# Fitting a helical minibinder to a glycoside hydrolase family 19 protein

The chemical problem at this site is that hydrophobic and charged groups sit side by side. Leucine, valine and alanine lie among lysine, arginine and aspartate on a set of helices and loops, so a binder has to cover nonpolar surface while accommodating the charges around it. The target is a glycoside hydrolase family 19 catalytic domain-containing protein from Sphingomonadales, and the binder is a 66-residue miniprotein with three helices.

Target sequence: MTAKPRRALANPAAFFASLRSITGGLDQKQVNIVNAIMASAAAWPVGWLAYALATTWHEARFTPQREWGLGKGRPYAAPGKYGQPQYGRGLVQLTWDRNYEWADKALGLKGTLLKNFDLALDPVLSVRILIKGMEEGAFTGRSLSRYISDTGTHEQFVQARRIINGTDRADDIADIADKIQAALIRGGWA

Starting binder sequence: LYAEVMKMSADLIDEGRKFFDGTKLEEEFLEILVEFLKDAKSAENAEEFKRFYEKFERDVEELMAR

Backbone model:
Amino acid sequence: MTAKPRRALANPAAFFASLRSITGGLDQKQVNIVNAIMASAAAWPVGWLAYALATTWHEARFTPQREWGLGKGRPYAAPGKYGQPQYGRGLVQLTWDRNYEWADKALGLKGTLLKNFDLALDPVLSVRILIKGMEEGAFTGRSLSRYISDTGTHEQFVQARRIINGTDRADDIADIADKIQAALIRGGWA
Amino acid sequence: LYAEVMKMSADLIDEGRKFFDGTKLEEEFLEILVEFLKDAKSAENAEEFKRFYEKFERDVEELMAR
Repeated sequence: MTAKPRRALANPAAFFASLRSITGGLDQKQVNIVNAIMASAAAWPVGWLAYALATTWHEARFTPQREWGLGKGRPYAAPGKYGQPQYGRGLVQLTWDRNYEWADKALGLKGTLLKNFDLALDPVLSVRILIKGMEEGAFTGRSLSRYISDTGTHEQFVQARRIINGTDRADDIADIADKIQAALIRGGWA
Repeated sequence: LYAEVMKMSADLIDEGRKFFDGTKLEEEFLEILVEFLKDAKSAENAEEFKRFYEKFERDVEELMAR
């Protein structure tokens, strides 16, 4: 990839004021995670960043965490190949042995993640998994560049749900992405 | 501060992988990395996160010198 401009918010206060209105408030740990995501996505156009933030708000409220209920009643709650429950962890809710295998390999962890799935709850790894997974289409074979222009349309955000999952909650997340994109534009993401 | 330390952490992890992958020190680097990740998860604020990063940096540099 050739060098792209490193983007940032020209007016972080305007962005976070808008974002707090969307989320109903944010604590300092959530702000830290949002800032970490934006810094890690400095090459991303506003539409890609808006969708990633909308997804991580919807899935994890900007907090790397275990799936609520720990997958009880679902096939992935049982230990698999690596002897650990395969339920969702982190900002993207990384689920299933094969996705942990991908993350371990993609981040060069040489099996350390496979020995301890809970490392995916660490903010450093969780942000890296989010960014790399969405950019490369690791979860479904579908990436941000396939669905979203520089500034995303509502329909593009609806279709982008396929980056992470099927189409469940696609409109809900797209509505969030519309609002976060407006917030990023008010904050001067460029 | 938090986002800056996050970026420095990612960069140092990648540098350590490039330096130690396939060498006799690979396992020691991975142990240092796992310790850092657990510390970083426990950090209550950006300043504590930065102090854990600085320890990680020192440990990696010492290993590189061997």

All structures and binding effects described here are computed, and none has been measured. Each variant is compared with the parent sequence, meaning the best design up to that point, and its mutations carry forward only if it scores above that parent.

## Contacts around the target's Lys110 loop and Asn32 helix

L30A/F49Q changes two hydrophobic binder residues. Leu30, on helix 2, lies against target Lys110 and Thr112, while Phe49, on helix 3, rests on target Val124. The variant scores far below the parent sequence, and no reliable complex is predicted. Shrinking one side chain and making the other polar probably weakens the nonpolar packing, although their effects cannot be separated.

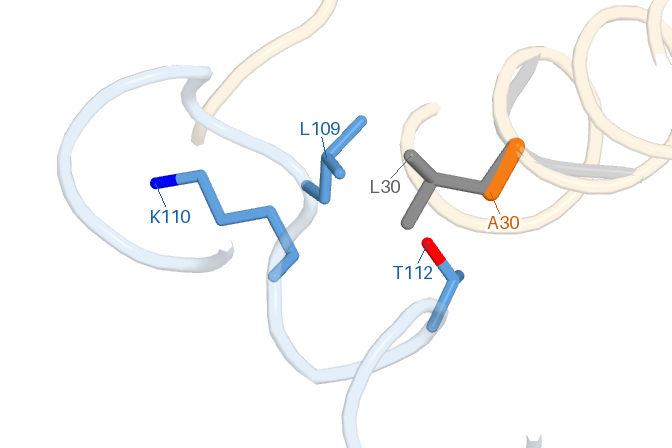
L30A laid onto the parent's pose, with the old side chain in gray, the new one in orange, and target Leu109, Lys110 and Thr112 in blue. The close-ups each come from a single predicted structure, whose polar contacts are dashed; the text follows the consensus of the predictions, so the two can differ.

A3L/R17V alters helix 1, where Ala3 touches target Asn35. Binder Arg17 lies along target Leu107 and Gly108 and hydrogen bonds to their backbone, close to the like charge of target Arg128. The pair underperforms in silico. Leu3 reaches target Ala39 as well as Asn35, but Val17 keeps only Gly108. Binder Ala10 and Leu37 also lose touch with target Arg128 and Val124, respectively. These losses may outweigh the gains, which include a salt bridge from binder Glu26 to target Lys110, but neither mutation can be blamed individually.

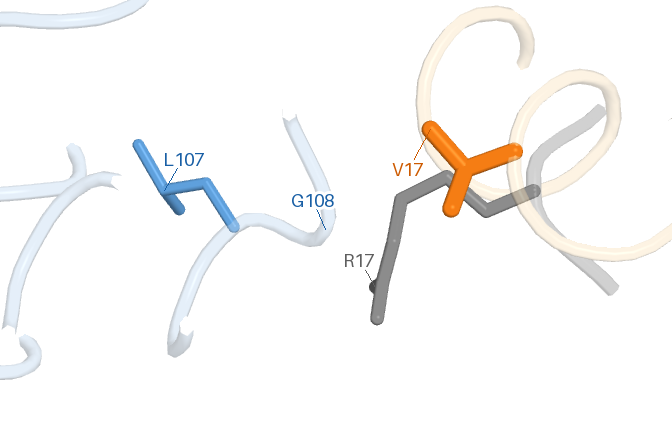
R17V beside target Leu107 and Gly108.

R17M/E26W replaces the same arginine together with Glu26, a helix 2 residue that leans on target Lys110. This variant falls far below the parent and has no dependable placement on the target. Methionine cannot donate arginine's side-chain hydrogen bonds, and tryptophan removes a negative charge beside a lysine, so either could contribute.

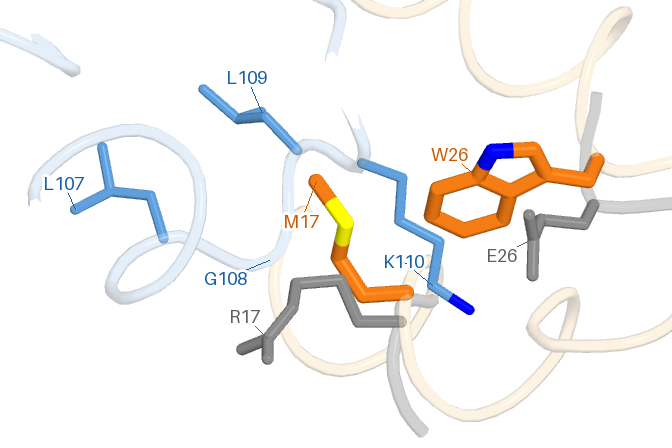
R17M/E26W with target Leu107, Gly108, Leu109 and Lys110.

Y2T/K41F involves helices 1 and 2. Binder Tyr2 covers target Asn32 and Ala36. Binder Lys41 touches target Leu121, makes a backbone hydrogen bond with Asp122 and sits near the positive charge of Arg66. The result is far below the parent, with the binding mode left uncertain. Threonine may be too short to stand in for the tyrosine ring, though the phenylalanine could also play a part.

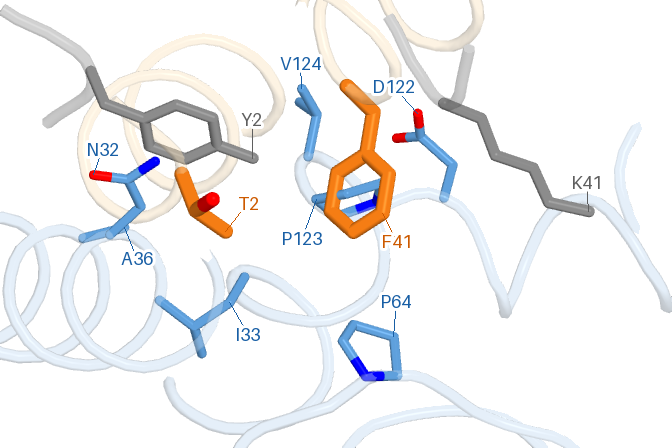
Y2T/K41F laid onto the parent's pose, with target residues including Asn32, Ala36, Asp122 and Pro123.

E26W alone changes the glutamate beside target Lys110 while keeping binder Arg17. It underperforms by a wide margin in silico, again without a credible complex. The tryptophan is therefore enough to cause a large drop without R17M. A flexible acid probably suits the neighboring lysine better than a bulky, neutral ring does.

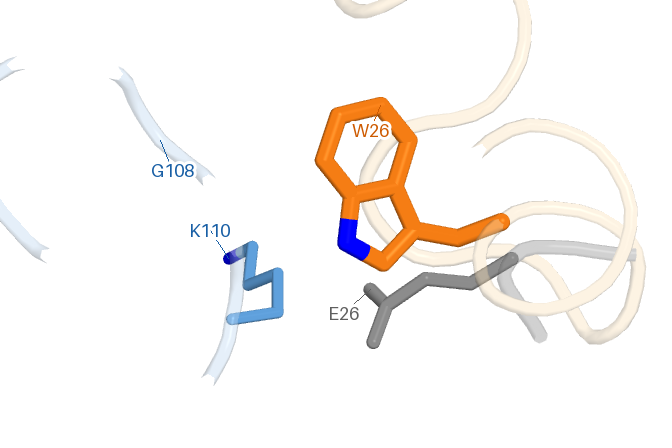
E26W laid onto the parent's pose near target Gly108 and Lys110.

Y2Q changes only the tyrosine over target Asn32 and Ala36. It scores far below the parent, and the prediction does not settle on a bound arrangement. Glutamine can still form hydrogen bonds, which suggests that the broad nonpolar face of the ring is what matters here.

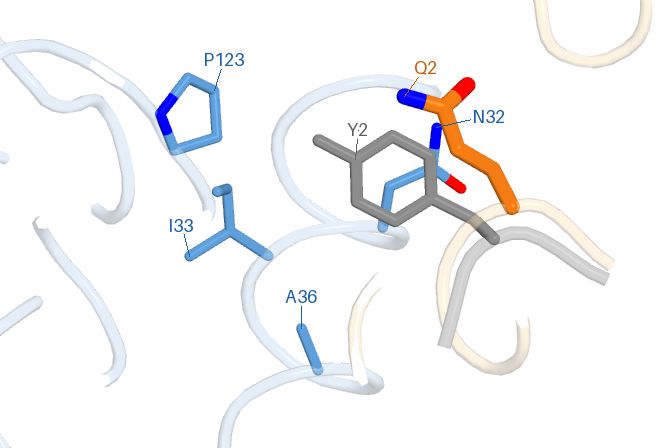
Y2Q with target Asn32, Ile33, Ala36 and Pro123.

## The patch around target Asp122 and Val124

A40L enlarges a helix 2 alanine that only grazes target Asp122 and Val124. The variant scores below the parent. Leu40 makes fuller contact with both residues, while binder Leu37 loses its contact with Val124. The leucine may crowd its neighbor, and it puts hydrocarbon against a carboxylate without offering a hydrogen bond.

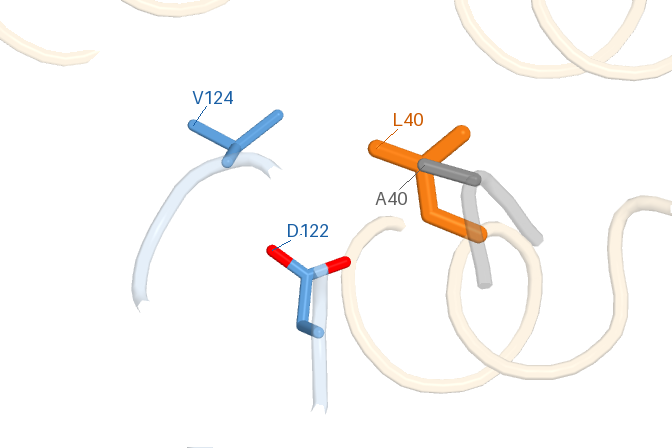
A40L next to target Asp122 and Val124.

A40S/K41Q changes that alanine along with binder Lys41, which sits on target Leu121 near Arg66. It outperforms the parent in silico and becomes the new parent sequence. Ser40 hydrogen bonds to target Asp122, and Gln41 lies against Leu121 and Asp122. Elsewhere, binder Asp21 gives up its salt bridge to target Lys110, and binder Leu37 again leaves Val124, so that lost contact alone is unlikely to explain the A40L result. The gain plausibly comes from giving the aspartate a polar partner, from removing a positive charge near Arg66, or from both.

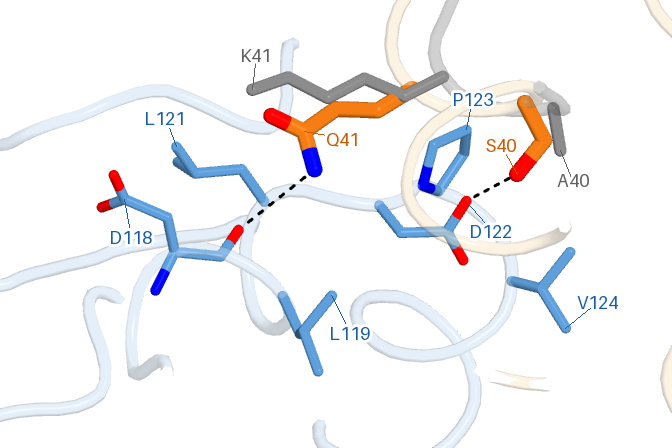
A40S/K41Q with target residues including Leu121, Asp122 and Val124.

S9I/K38N replaces binder Ser9, which meets target Val124 from helix 1, and binder Lys38, which brushes target Asn116 and Leu119 from helix 2. The variant lands far below the new parent and yields no trustworthy complex. A branched isoleucine may not fit where serine already touches the valine, and asparagine is a poorer helix former than lysine, but neither explanation is tested separately.

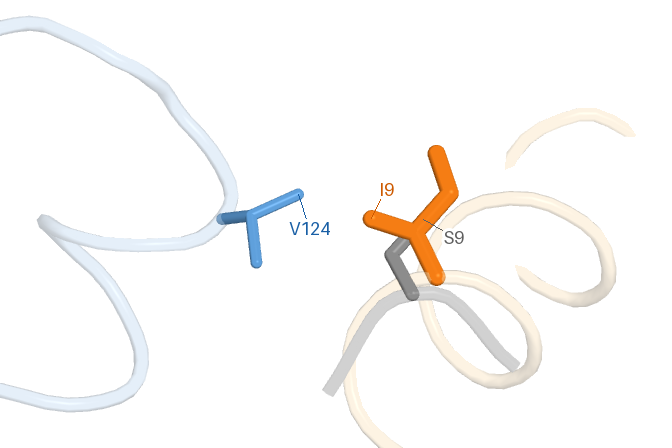
S9I beside target Val124.

In L37R/E44Y, the outgoing residues are Leu37 on helix 2, against target Asp122 and Leu125, and Glu44 in the following loop, just within reach of target Lys29. The pair underperforms heavily in silico, and the binder's position cannot be assigned with confidence. Arginine could in principle pair with Asp122, but burying its charge beside Leu125 is probably costly. Losing the acid near Lys29 may add to the penalty.

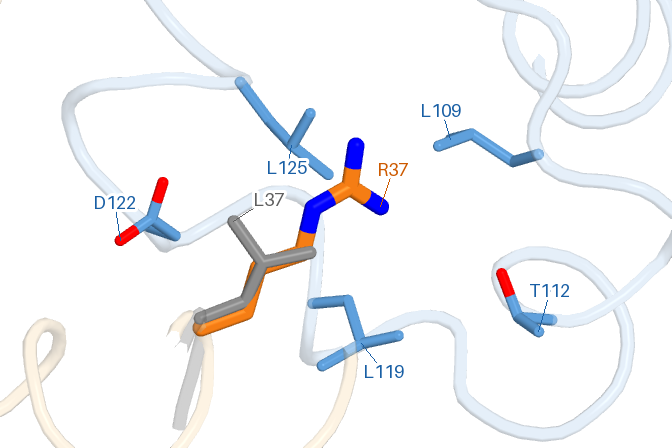
L37R laid onto the parent's pose among target Leu109, Thr112, Leu119, Asp122 and Leu125.

## The edges at target Lys29, Thr112 and Arg128

E44D shortens the loop glutamate that has only marginal contact with target Lys29. It scores about level with the parent, so Glu44 stays. Asp44 does form a modelled salt bridge with Lys29. Ion pairs at the edge of an interface compete with water, which may be why this one brings no clear advantage.

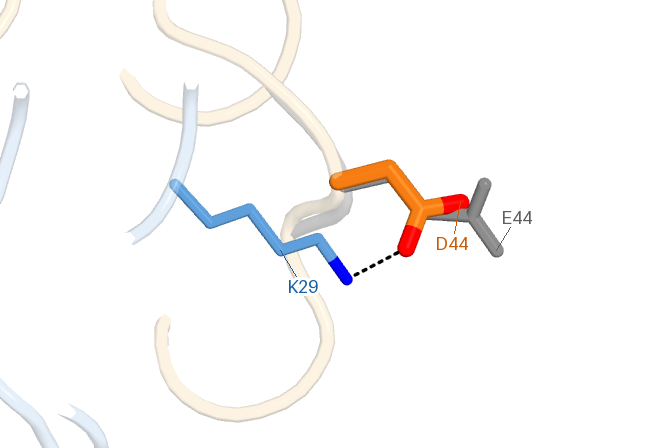
E44D with target Lys29.

A10T/L30S changes Ala10 on helix 1, which touches target Arg128, and Leu30 on helix 2, which covers target Lys110 and Thr112. The variant comes in far below the parent. Thr10 keeps the Arg128 contact, but Ser30 scarcely reaches Thr112, and binder Arg17 loses its hold on target Leu107. New contacts, including a salt bridge from binder Glu27 to target Lys115, do not compensate. The missing leucine is a likely cause, in line with L30A/F49Q.

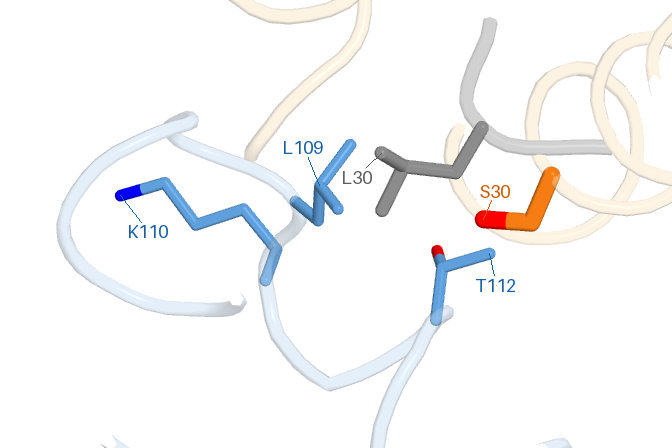
L30S near target Leu109, Lys110 and Thr112.

A10E/L30T puts different side chains at those two positions, opposite target Arg128 and the Lys110 and Thr112 pair. It also scores far below the parent. Glu10 touches Arg128 and hydrogen bonds to the target's Ser40, while Thr30 only skims target Leu109, Lys110 and Thr112. Binder Tyr2 loses target Ala36, and binder Arg17 loses its hydrogen bond to Leu107. Every smaller replacement for Leu30 accompanies a large drop, suggesting that its reach matters, although each comes with a second mutation.

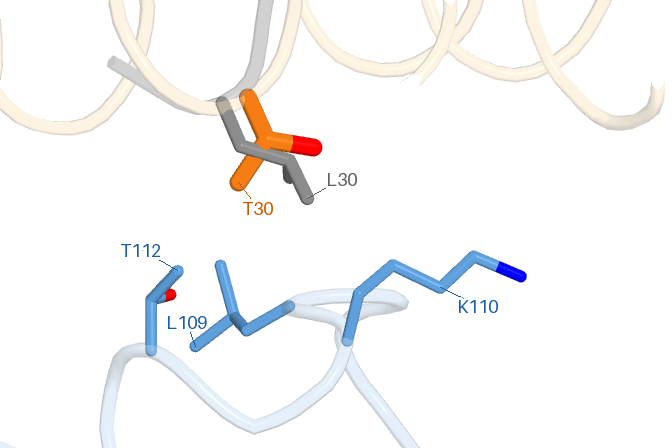
L30T near target Leu109, Lys110 and Thr112.

## Helix 1 along target Asn32 to Ala39

Y2L puts an aliphatic side chain in place of the ring over target Asn32 and Ala36. It underperforms the parent in silico. Leu2 keeps Asn32 but no longer reaches Ala36. Unlike the threonine and glutamine variants, this one retains a defined interface, though it starts from a different parent. All three results fit a need for the breadth of the tyrosine ring.

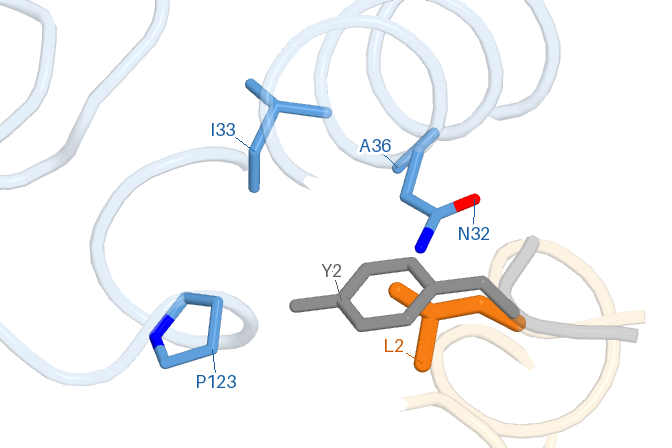
Y2L with target Asn32, Ile33, Ala36 and Pro123.

K7L replaces a helix 1 lysine that sits close to target Arg6. The variant scores above the parent and is carried forward. Leu7 rests on target Ala39, and neighboring binder Met6 extends its contacts to target Val127. This single mutation probably helps in two ways, removing a repulsion between positive charges and covering a small nonpolar patch.

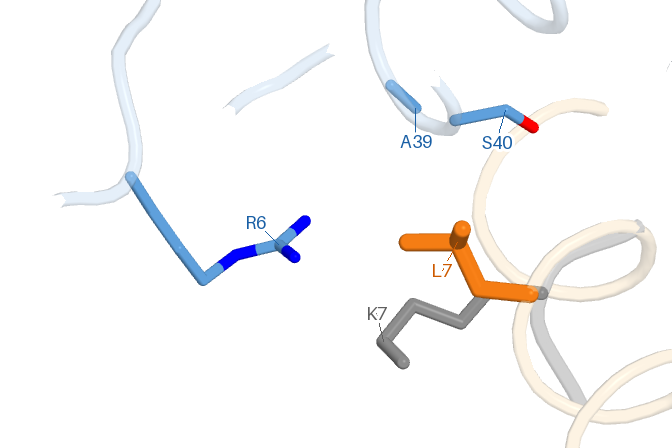
K7L with target Arg6, Ala39 and Ser40.

## The leucine-rich surface from target Leu107 to Leu125

R17I/Q41I exchanges two polar residues for isoleucine. In this parent, binder Arg17 contacts target Leu107 and Gly108, hydrogen bonds to the Leu107 backbone and remains near Arg128. Binder Gln41 meets target Leu121 and Asp122, with a backbone hydrogen bond to the latter. The pair outperforms the parent in silico, and both mutations are kept.

Ile17 touches only Gly108, while Ile41 retains Leu121 and Asp122. Binder Tyr2 gains target Ile33 and binder Leu37 gains target Leu119, although binder Glu26 and Lys38 lose packing contacts. Relief of the repulsion with Arg128 and a more hydrophobic partner for Leu121 are both plausible reasons. The similar R17V appears in a variant that underperforms, so the gain cannot simply be assigned to removing the arginine.

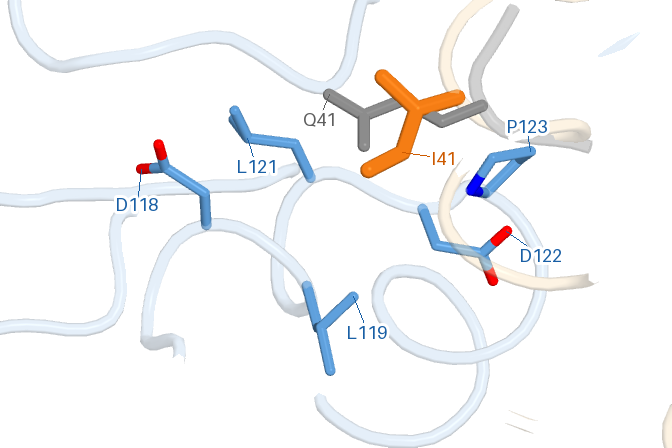
Q41I with target residues including Leu119, Leu121 and Asp122.

V34I/L37Y enlarges two residues on helix 2. Val34 sits against target Thr112 and Leu119, and Leu37 against target Leu119, Asp122 and Leu125. The variant scores far below the parent. Ile34 keeps Thr112, and Tyr37 keeps Asp122 and Leu125, but both lose Leu119. The added bulk seems to spoil a close fit around that target leucine.

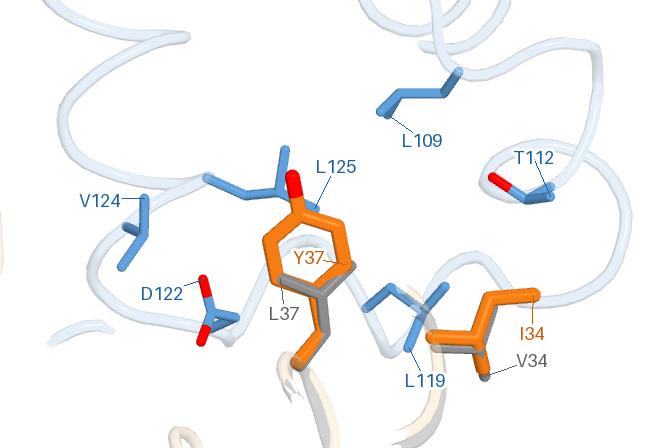
V34I/L37Y with target residues including Thr112, Leu119, Asp122 and Leu125.

L33W/V34K changes binder Leu33, in slight contact with target Leu109, and the adjacent valine over target Thr112 and Leu119. It underperforms by a large margin in silico. Trp33 makes firmer contact with Leu109, but Lys34 finds no consistent partner. On helix 1, Tyr2, Met6 and Ser9 lose target Ile33, Val127 and Val124, respectively. The tryptophan may shift the binder out of position, and lysine is probably a poor substitute for a compact hydrophobic residue.

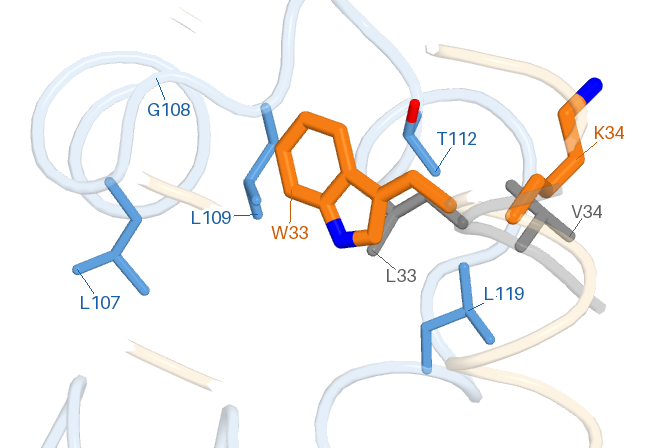
L33W/V34K with target residues including Leu109, Thr112 and Leu119.

## The interface as a whole

The best design is the R17I/Q41I variant, which differs from the start by K7L/R17I/A40S/K41I. It scores far above the starting sequence, and its interface is predicted with confidence.

Final binder sequence: LYAEVMLMSADLIDEGIKFFDGTKLEEEFLEILVEFLKDSISAENAEEFKRFYEKFERDVEELMAR

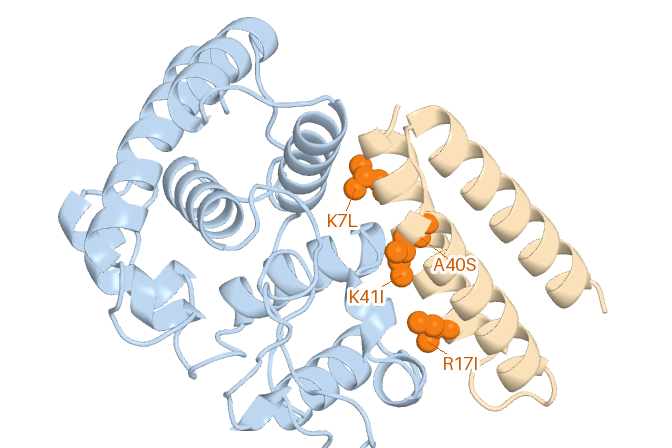
The final complex, with the target in pale blue, the binder in pale orange and the side chains that differ from the start as orange spheres.

The predictions favor a closely fitted, mostly hydrophobic face. On helix 1, that means a broad ring at Tyr2 over target Asn32, Ile33 and Ala36, Met6 reaching from target Ala36 to Val127, and Leu7 on target Ala39. On helix 2, it means moderately sized aliphatic residues: Leu30, Val34, Leu37 and Ile41 together cover target Thr112, Leu119, Leu121 and Leu125. Binder Ser9, Phe36 and Phe49 surround target Val124, and binder Ile17 meets target Gly108.

Around this face, the favored design matches the target's charges. A small hydroxyl at binder Ser40 partners target Asp122, while binder acids form modelled salt bridges: Asp14 with target Arg128, Asp21 and Glu26 with Lys110, and Glu44 with Lys29, where aspartate does about as well. It also does without the positive charges that start out near target Arg6, Arg66 and Arg128, though only the first is removed in isolation.

The clearest things to avoid are losing the ring at binder position 2, tryptophan at 26 and leucine at 40. Paired mutations also argue, less directly, against shrinking Leu30, putting positive charge at 34 or 37, and adding bulk at 9, 33 or 37.